Client: The target is a bacterial TfoX N-terminal domain-containing protein.

Target sequence: MWEERLKIFDAIVAKCPRFERKGKSMIYTSANGHMFGLLNKAGEIGFRYSKEVQENYIKEFNSDYYKSYGAVMKGYVLIPSNMLTDLDKLAEYLNESYDYVMSLPPK

Starting nanobody: QLQLVESGGGLVQAGGSMRLSCAASGSVYYSRIGWHRQAPGKQRELVAAIIGDKTYYDDSVKGRFTISRDNTKNTVYLQMNSLKVEDTAVYYCARRSGVVPGLFYWGQGTQVTVSS

Backbone model:
């Protein structure tokens, strides 16, 4: 099912004209020198925000931390599988993540 | 943090018009930006919102208020026509997080007073 999750990730990014999907083995988006969208090996999609947004998200939705290669990813929220059919909503989420990394000092 | 600065409030006679401005420190096209208002003794209520090409209006202002944006100035406007005394309130510009819908980033507010 990872291949189906990659199709979903690419469909989300396709709705976001300000950035493109990168990577072959690690699938991600980046801007301003920061990664912000990820697809991990388990097929889970994660988006990066501020620590405040992450904390509120985990509390409000009783979410687990997002992990990639076994590491908890700072600022990332786990996109639940029941949202994967709402591509317009997920594009809004990913655009918010992009805006966040654009507010950081460039790397 | 995204900064929002309101301007354009003041005193206006009933039936008159006024335009509020919300200057943002970043892109307004991809952000959910809204105007809220709070009359004395009442709860803050959403008046109008814009994200991308989609707009929302509260029923109390439909046909009288128009939300719009200028992407080159990172500014969102609220054009208020046919103003009524009951439109008197402090008007706030706000960005709402899509991923955490209860999280808002508020401007300072601008007073609108409609006299009869």

Consultant: Every structure and outcome here is predicted, and nothing comes from a binding measurement.

Client: The first round is V100→F in the nanobody's CDR3, numbering sequentially along each chain. What happens?

Consultant: V100 rests against N56 and Y57 on a target helix. With phenylalanine, the design ranks far lower, and no reliable binding pose emerges. A rigid, wholly nonpolar ring may fit poorly here, though there are no contacts to confirm that.

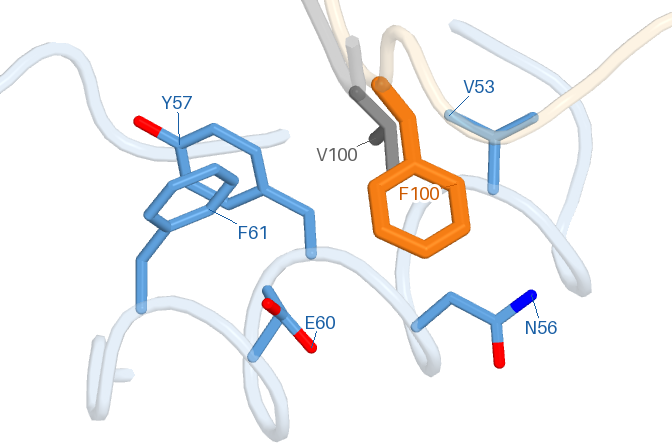
V100→F, with the old side chain gray, the new one orange, and target residues including N56 and Y57 blue. These views use one predicted model apiece and draw its polar contacts as dashes; the discussion ignores those that don't recur across predictions.

Client: What about its neighbor, V99→Y?

Consultant: V99 nestles among the target's Y49, Y57, Y93 and E96, and its backbone hydrogen-bonds to E96. The calculation strongly disfavors tyrosine and cannot place the nanobody with confidence. This aromatic pocket is probably too small for another ring.

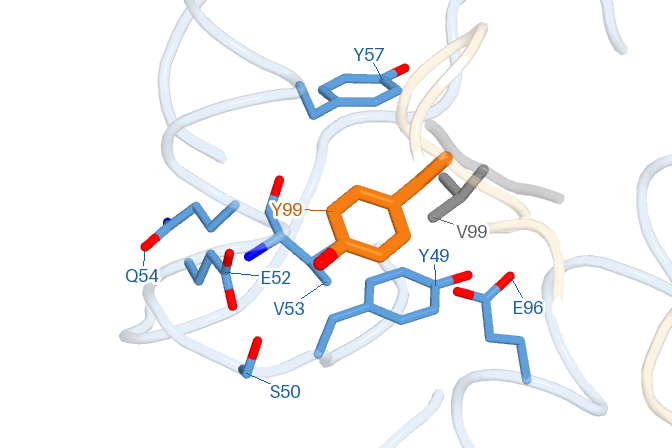
V99→Y laid onto the earlier pose, near target Y49, Y57 and E96.

Client: And V99→L, in that same pocket?

Consultant: The modelled interaction gets weaker. Leucine keeps the three target tyrosines and the backbone bond, and reaches V77, but stops packing against E96. The pocket seems to select for shape as well as hydrophobicity.

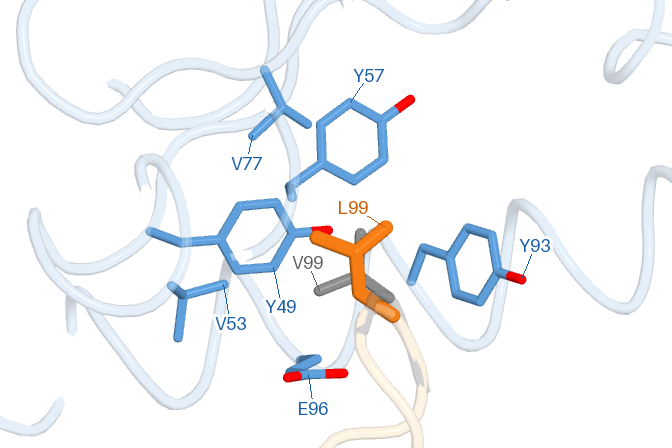
V99→L among target Y49, Y57, V77, Y93 and E96.

Client: How does V100→Y fare, replacing the valine against target N56 and Y57?

Consultant: It ranks about level, so valine stays. Tyrosine keeps N56, trades Y57 for the target's E60 and F61, and hydrogen-bonds to E60. That bond may explain why this ring is tolerated when phenylalanine, which lacks the hydroxyl, is not.

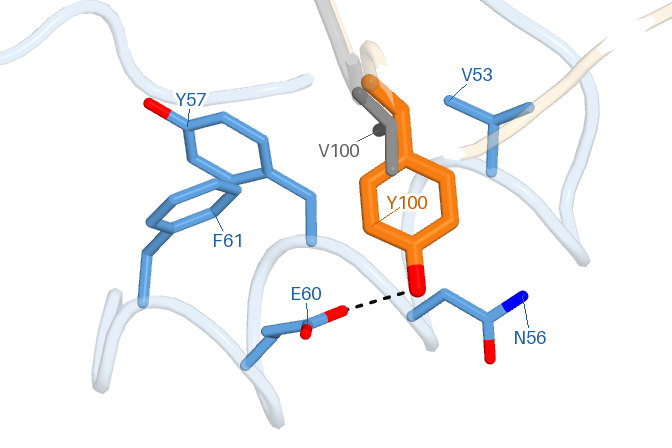
V100→Y beside target N56, Y57, E60 and F61.

Client: What does V100→I do there?

Consultant: The ranking hardly moves, and the start remains the working design. Isoleucine retains valine's contacts with target N56 and Y57 and adds V53, while the nanobody's P101 meets target F61. Extra contact apparently does not guarantee a better fit.

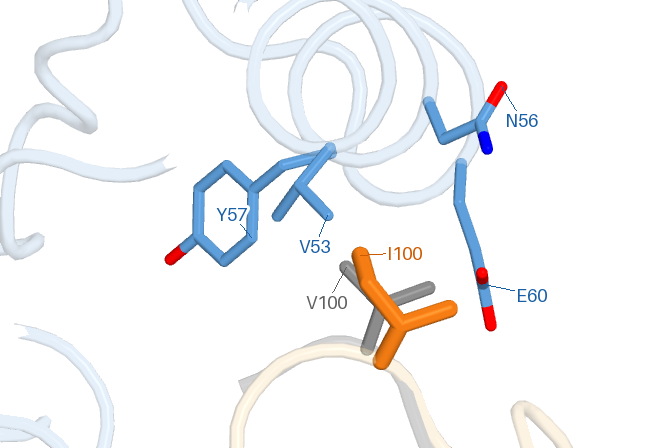
V100→I beside target V53, N56 and Y57.

Client: Further along CDR3, what about L103→V?

Consultant: L103 only grazes the target's E52 and V53. Valine underperforms in silico. It just brushes target N56, and the nanobody's R95 gains packing against target E96. These contacts do not explain the drop; leucine might help support the loop's shape.

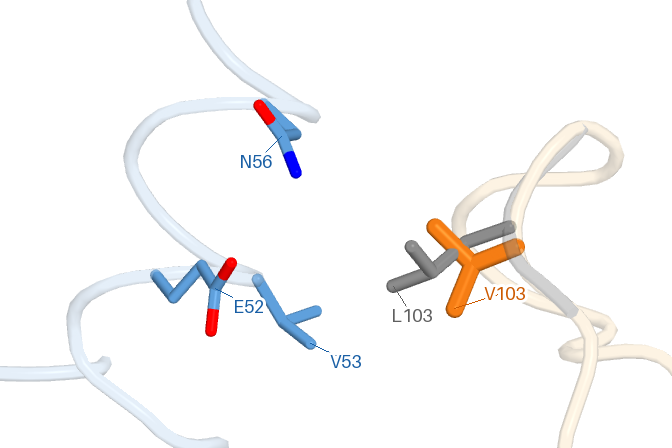
L103→V near target E52, V53 and N56.

Client: In CDR1, how does S27→D compare?

Consultant: S27 makes glancing contact with the target's R18. The modelled interaction is essentially unchanged, and the mutation is not kept. Aspartate does form a salt bridge with R18, but the cost of drawing both charges away from water may cancel the benefit.

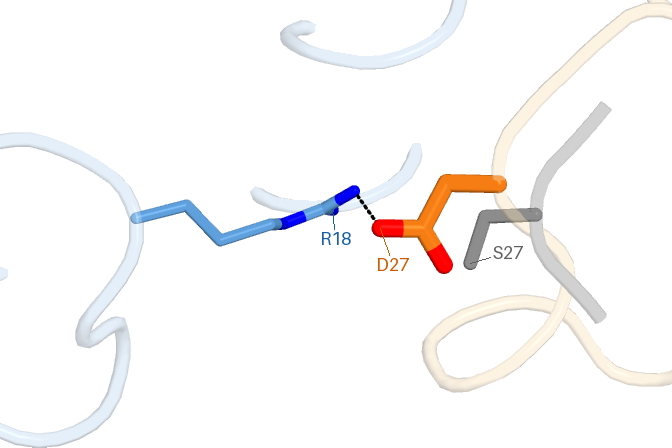
S27→D next to target R18.

Client: And Y30→M, in the same loop?

Consultant: Y30 lies against the target's R18 and N95. Methionine ranks far lower, leaving no dependable pose. A broad, flat ring probably braces this part of the interface in a way that a thin, flexible chain cannot.

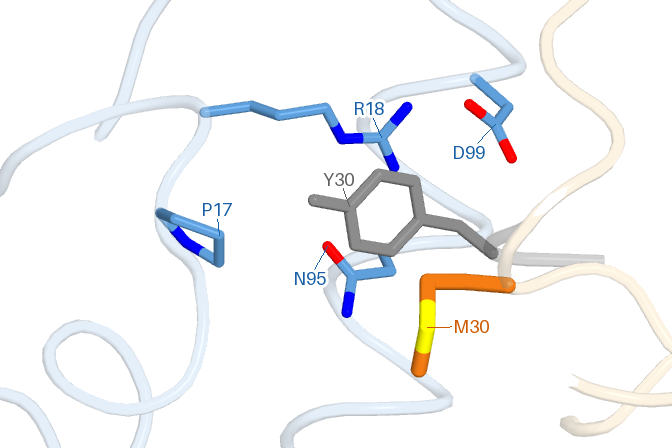
Y30→M near target P17, R18 and N95.

Client: What comes of R32→G, also in CDR1?

Consultant: R32 is only just in reach of the target's E92. Glycine is disfavored by the calculation. It has no stable target contact, and the nanobody shifts. Its Y30 leaves target R18 and N95 for D88 and K89, its I51 loses target E92, and its S25 hydrogen-bonds to target D99. Arginine may help set the orientation, or glycine may loosen the loop.

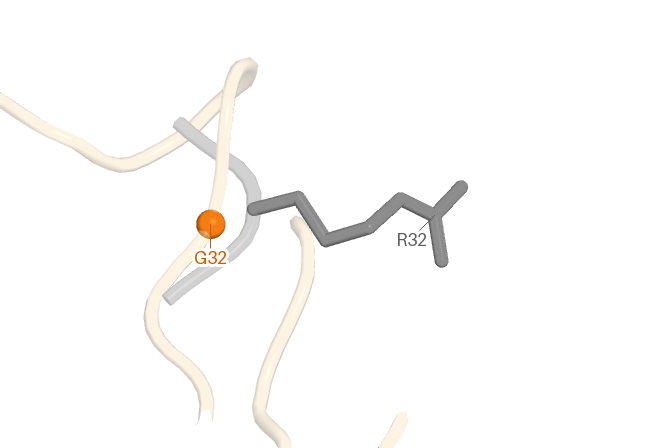
R32→G with the old binder laid onto the new pose and no target residue close enough to draw.

Client: Back in CDR3, what about G98→W?

Consultant: G98 hydrogen-bonds through its backbone to the target's E96. Tryptophan underperforms badly in silico, and the complex has no convincing arrangement. The loop likely runs too close to the target helix to admit so large a side chain.

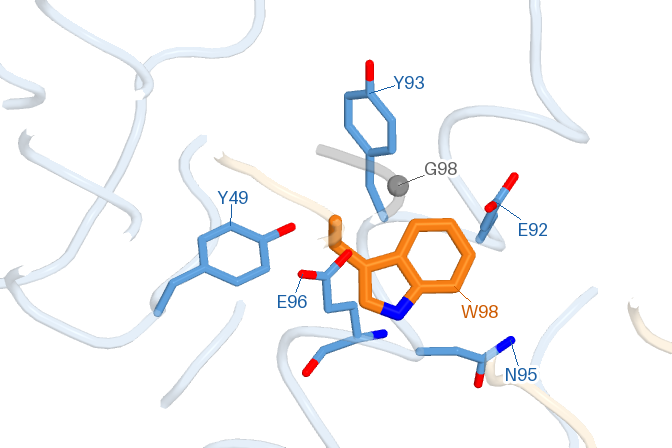
G98→W laid onto the earlier pose, near target E92, Y93 and E96.

Client: How does V100→M do, in place of the valine touching target N56 and Y57?

Consultant: The modelled interaction gets stronger, and this becomes the working design. Methionine holds both contacts and extends to the target's E60 and F61, while the nanobody's R95 adds packing on target D99. An unbranched, flexible chain can probably follow the helix surface, covering a patch that isoleucine and tyrosine each cover only in part.

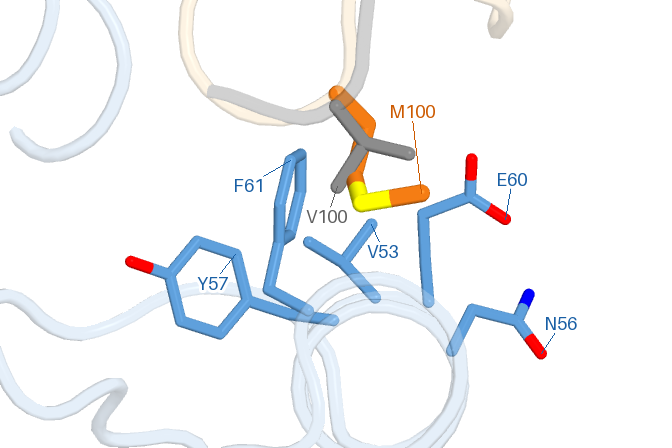
V100→M beside target N56, Y57, E60 and F61.

Client: With M100 in place, what does R95→L do?

Consultant: R95, in CDR3, packs against the target's D99 and forms a salt bridge with it. Leucine ranks about the same, so arginine stays. The new side chain has no lasting target contact, and the nanobody's M100 loses target F61. The contacts alone do not explain why those losses cost so little.

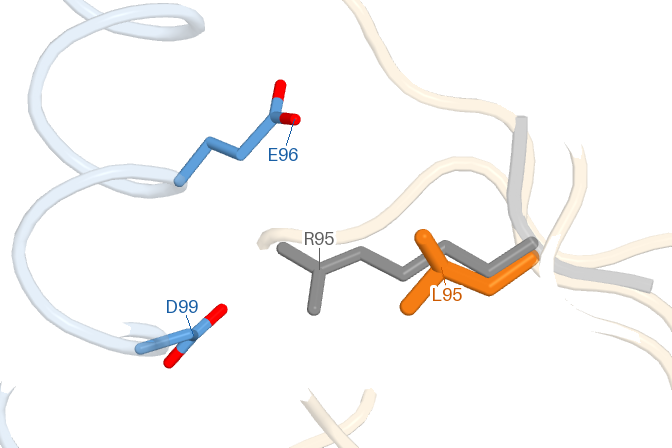
R95→L near target E96 and D99.

Client: What about V99→T?

Consultant: In the working design, V99 sits against target Y49, Y57 and Y93, with its backbone bonded to E96. Threonine is heavily disfavored by the calculation, and no trustworthy pose is found. It has nearly valine's shape, with a hydroxyl replacing a methyl, so burying a polar group is the likely problem.

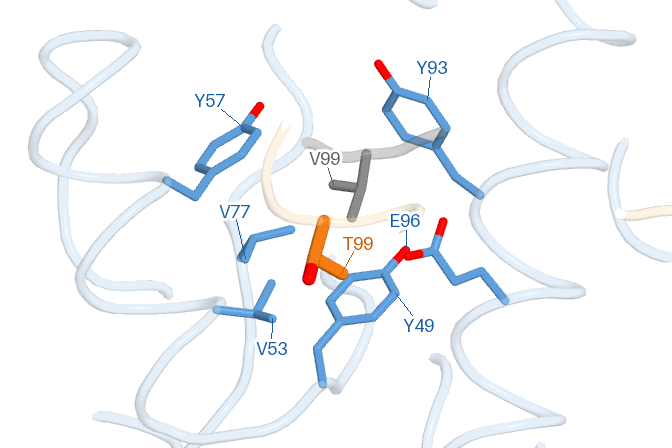
V99→T laid onto the earlier pose, among target Y49, Y57 and Y93.

Client: And G98→A, where glycine offers its backbone bond to target E96?

Consultant: Alanine outperforms glycine in silico and joins M100 in the working design. The bond survives, and alanine now packs against the target's E92 and Y93, although the nanobody's R95 loses its packing on target D99. A methyl seems to fill a small gap that cannot hold tryptophan.

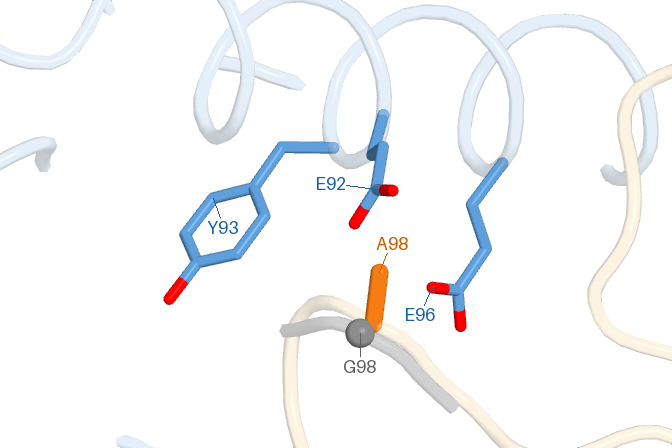
G98→A beside target E92, Y93 and E96.

Client: How does S31→A in CDR1 turn out?

Consultant: S31 hydrogen-bonds to the target's D99. The variant ranks higher and is carried forward. Alanine itself makes no persistent target contact, but the nanobody's R95 now packs against target E96, and its Y105 hydrogen-bonds to that same glutamate. The gain may be indirect, with the loss of one bond letting CDR3 settle more favorably.

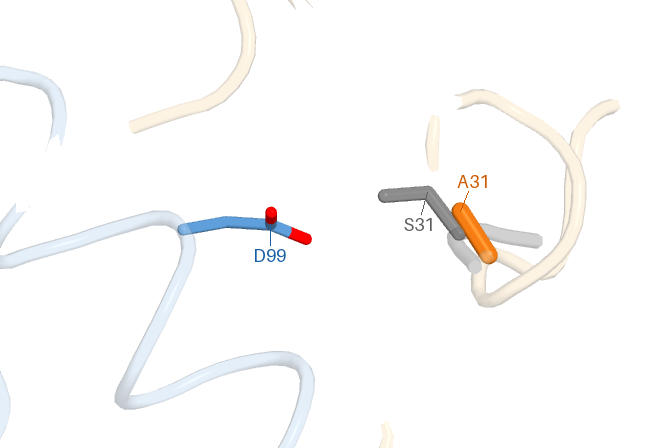
S31→A near target D99.

Client: What happens with Y105→H, at the CDR3 tyrosine now bonded to target E96?

Consultant: The modelled interaction gets weaker, so tyrosine stays. Histidine does not engage the target consistently, and the nanobody's R95 loses its packing on E96 too. The shorter side chain probably cannot span the distance that tyrosine's hydroxyl does.

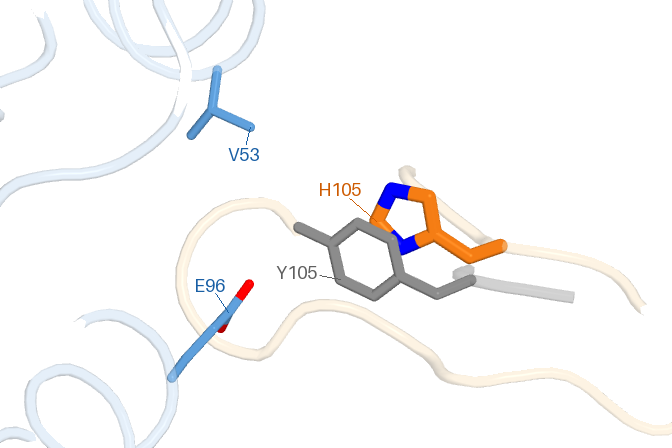
Y105→H near target V53 and E96.

Client: And R95→G?

Consultant: Here R95 leans on the target's E96 and forms a salt bridge with D99. Glycine ranks lower and is not adopted. Both contacts vanish, though the nanobody's Q1 gains a backbone-to-backbone hydrogen bond with target D99. Since leucine gives up the salt bridge at little cost in an earlier working design, lost bulk or added loop flexibility is a likelier cause than lost charge alone.

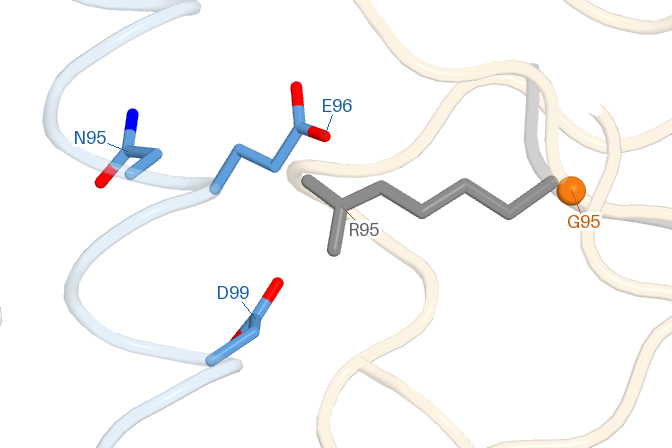
R95→G near target N95, E96 and D99.

Client: Which design comes out best overall?

Consultant: The one carrying S31→A/G98→A/V100→M. It ranks far higher than the start, and its interface is predicted with confidence.

Final sequence: QLQLVESGGGLVQAGGSMRLSCAASGSVYYARIGWHRQAPGKQRELVAAIIGDKTYYDDSVKGRFTISRDNTKNTVYLQMNSLKVEDTAVYYCARRSAVMPGLFYWGQGTQVTVSS

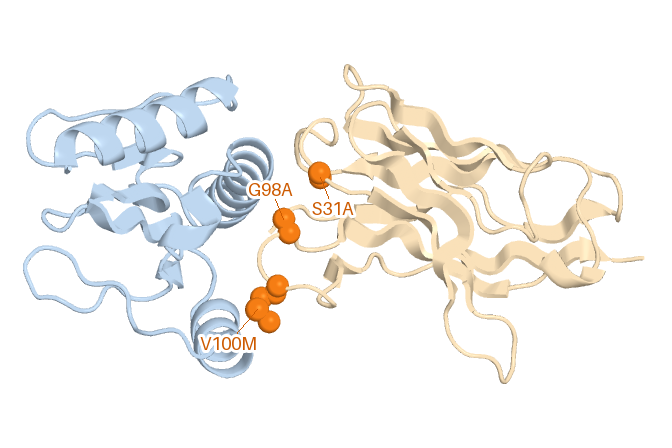
The whole final complex, with the target pale blue, the nanobody pale orange, and side chains that differ from the start as orange spheres.

Client: So what does this target want from a binder?

Consultant: The predictions favor a closely fitted, hydrophobic CDR3 tip against a mostly helical surface. That means a small alanine at 98 against target E92 and Y93, a compact, nonpolar valine at 99 among target Y49, Y57 and Y93, and a flexible methionine at 100 along target N56, Y57, E60 and F61.

Around that tip, they favor hydrogen bonds to target E96, supplied by the nanobody's S97, Y105 and the backbone at 98 and 99. Its R95 pairs with target D99, although having a substantial side chain there may matter more than the charge. In CDR1, they favor tyrosine at 30 against target P17, R18 and N95, alanine at 31, and arginine at 32, which forms a salt bridge with target E92 in the final model.

The calculation disfavors a bulky residue at 98, larger or polar replacements at 99, phenylalanine at 100, methionine at 30, glycine at 32 or 95, and the shorter side chains tried at 103 and 105. An added salt bridge need not raise the ranking, and a residue with little direct target contact can still be worth keeping.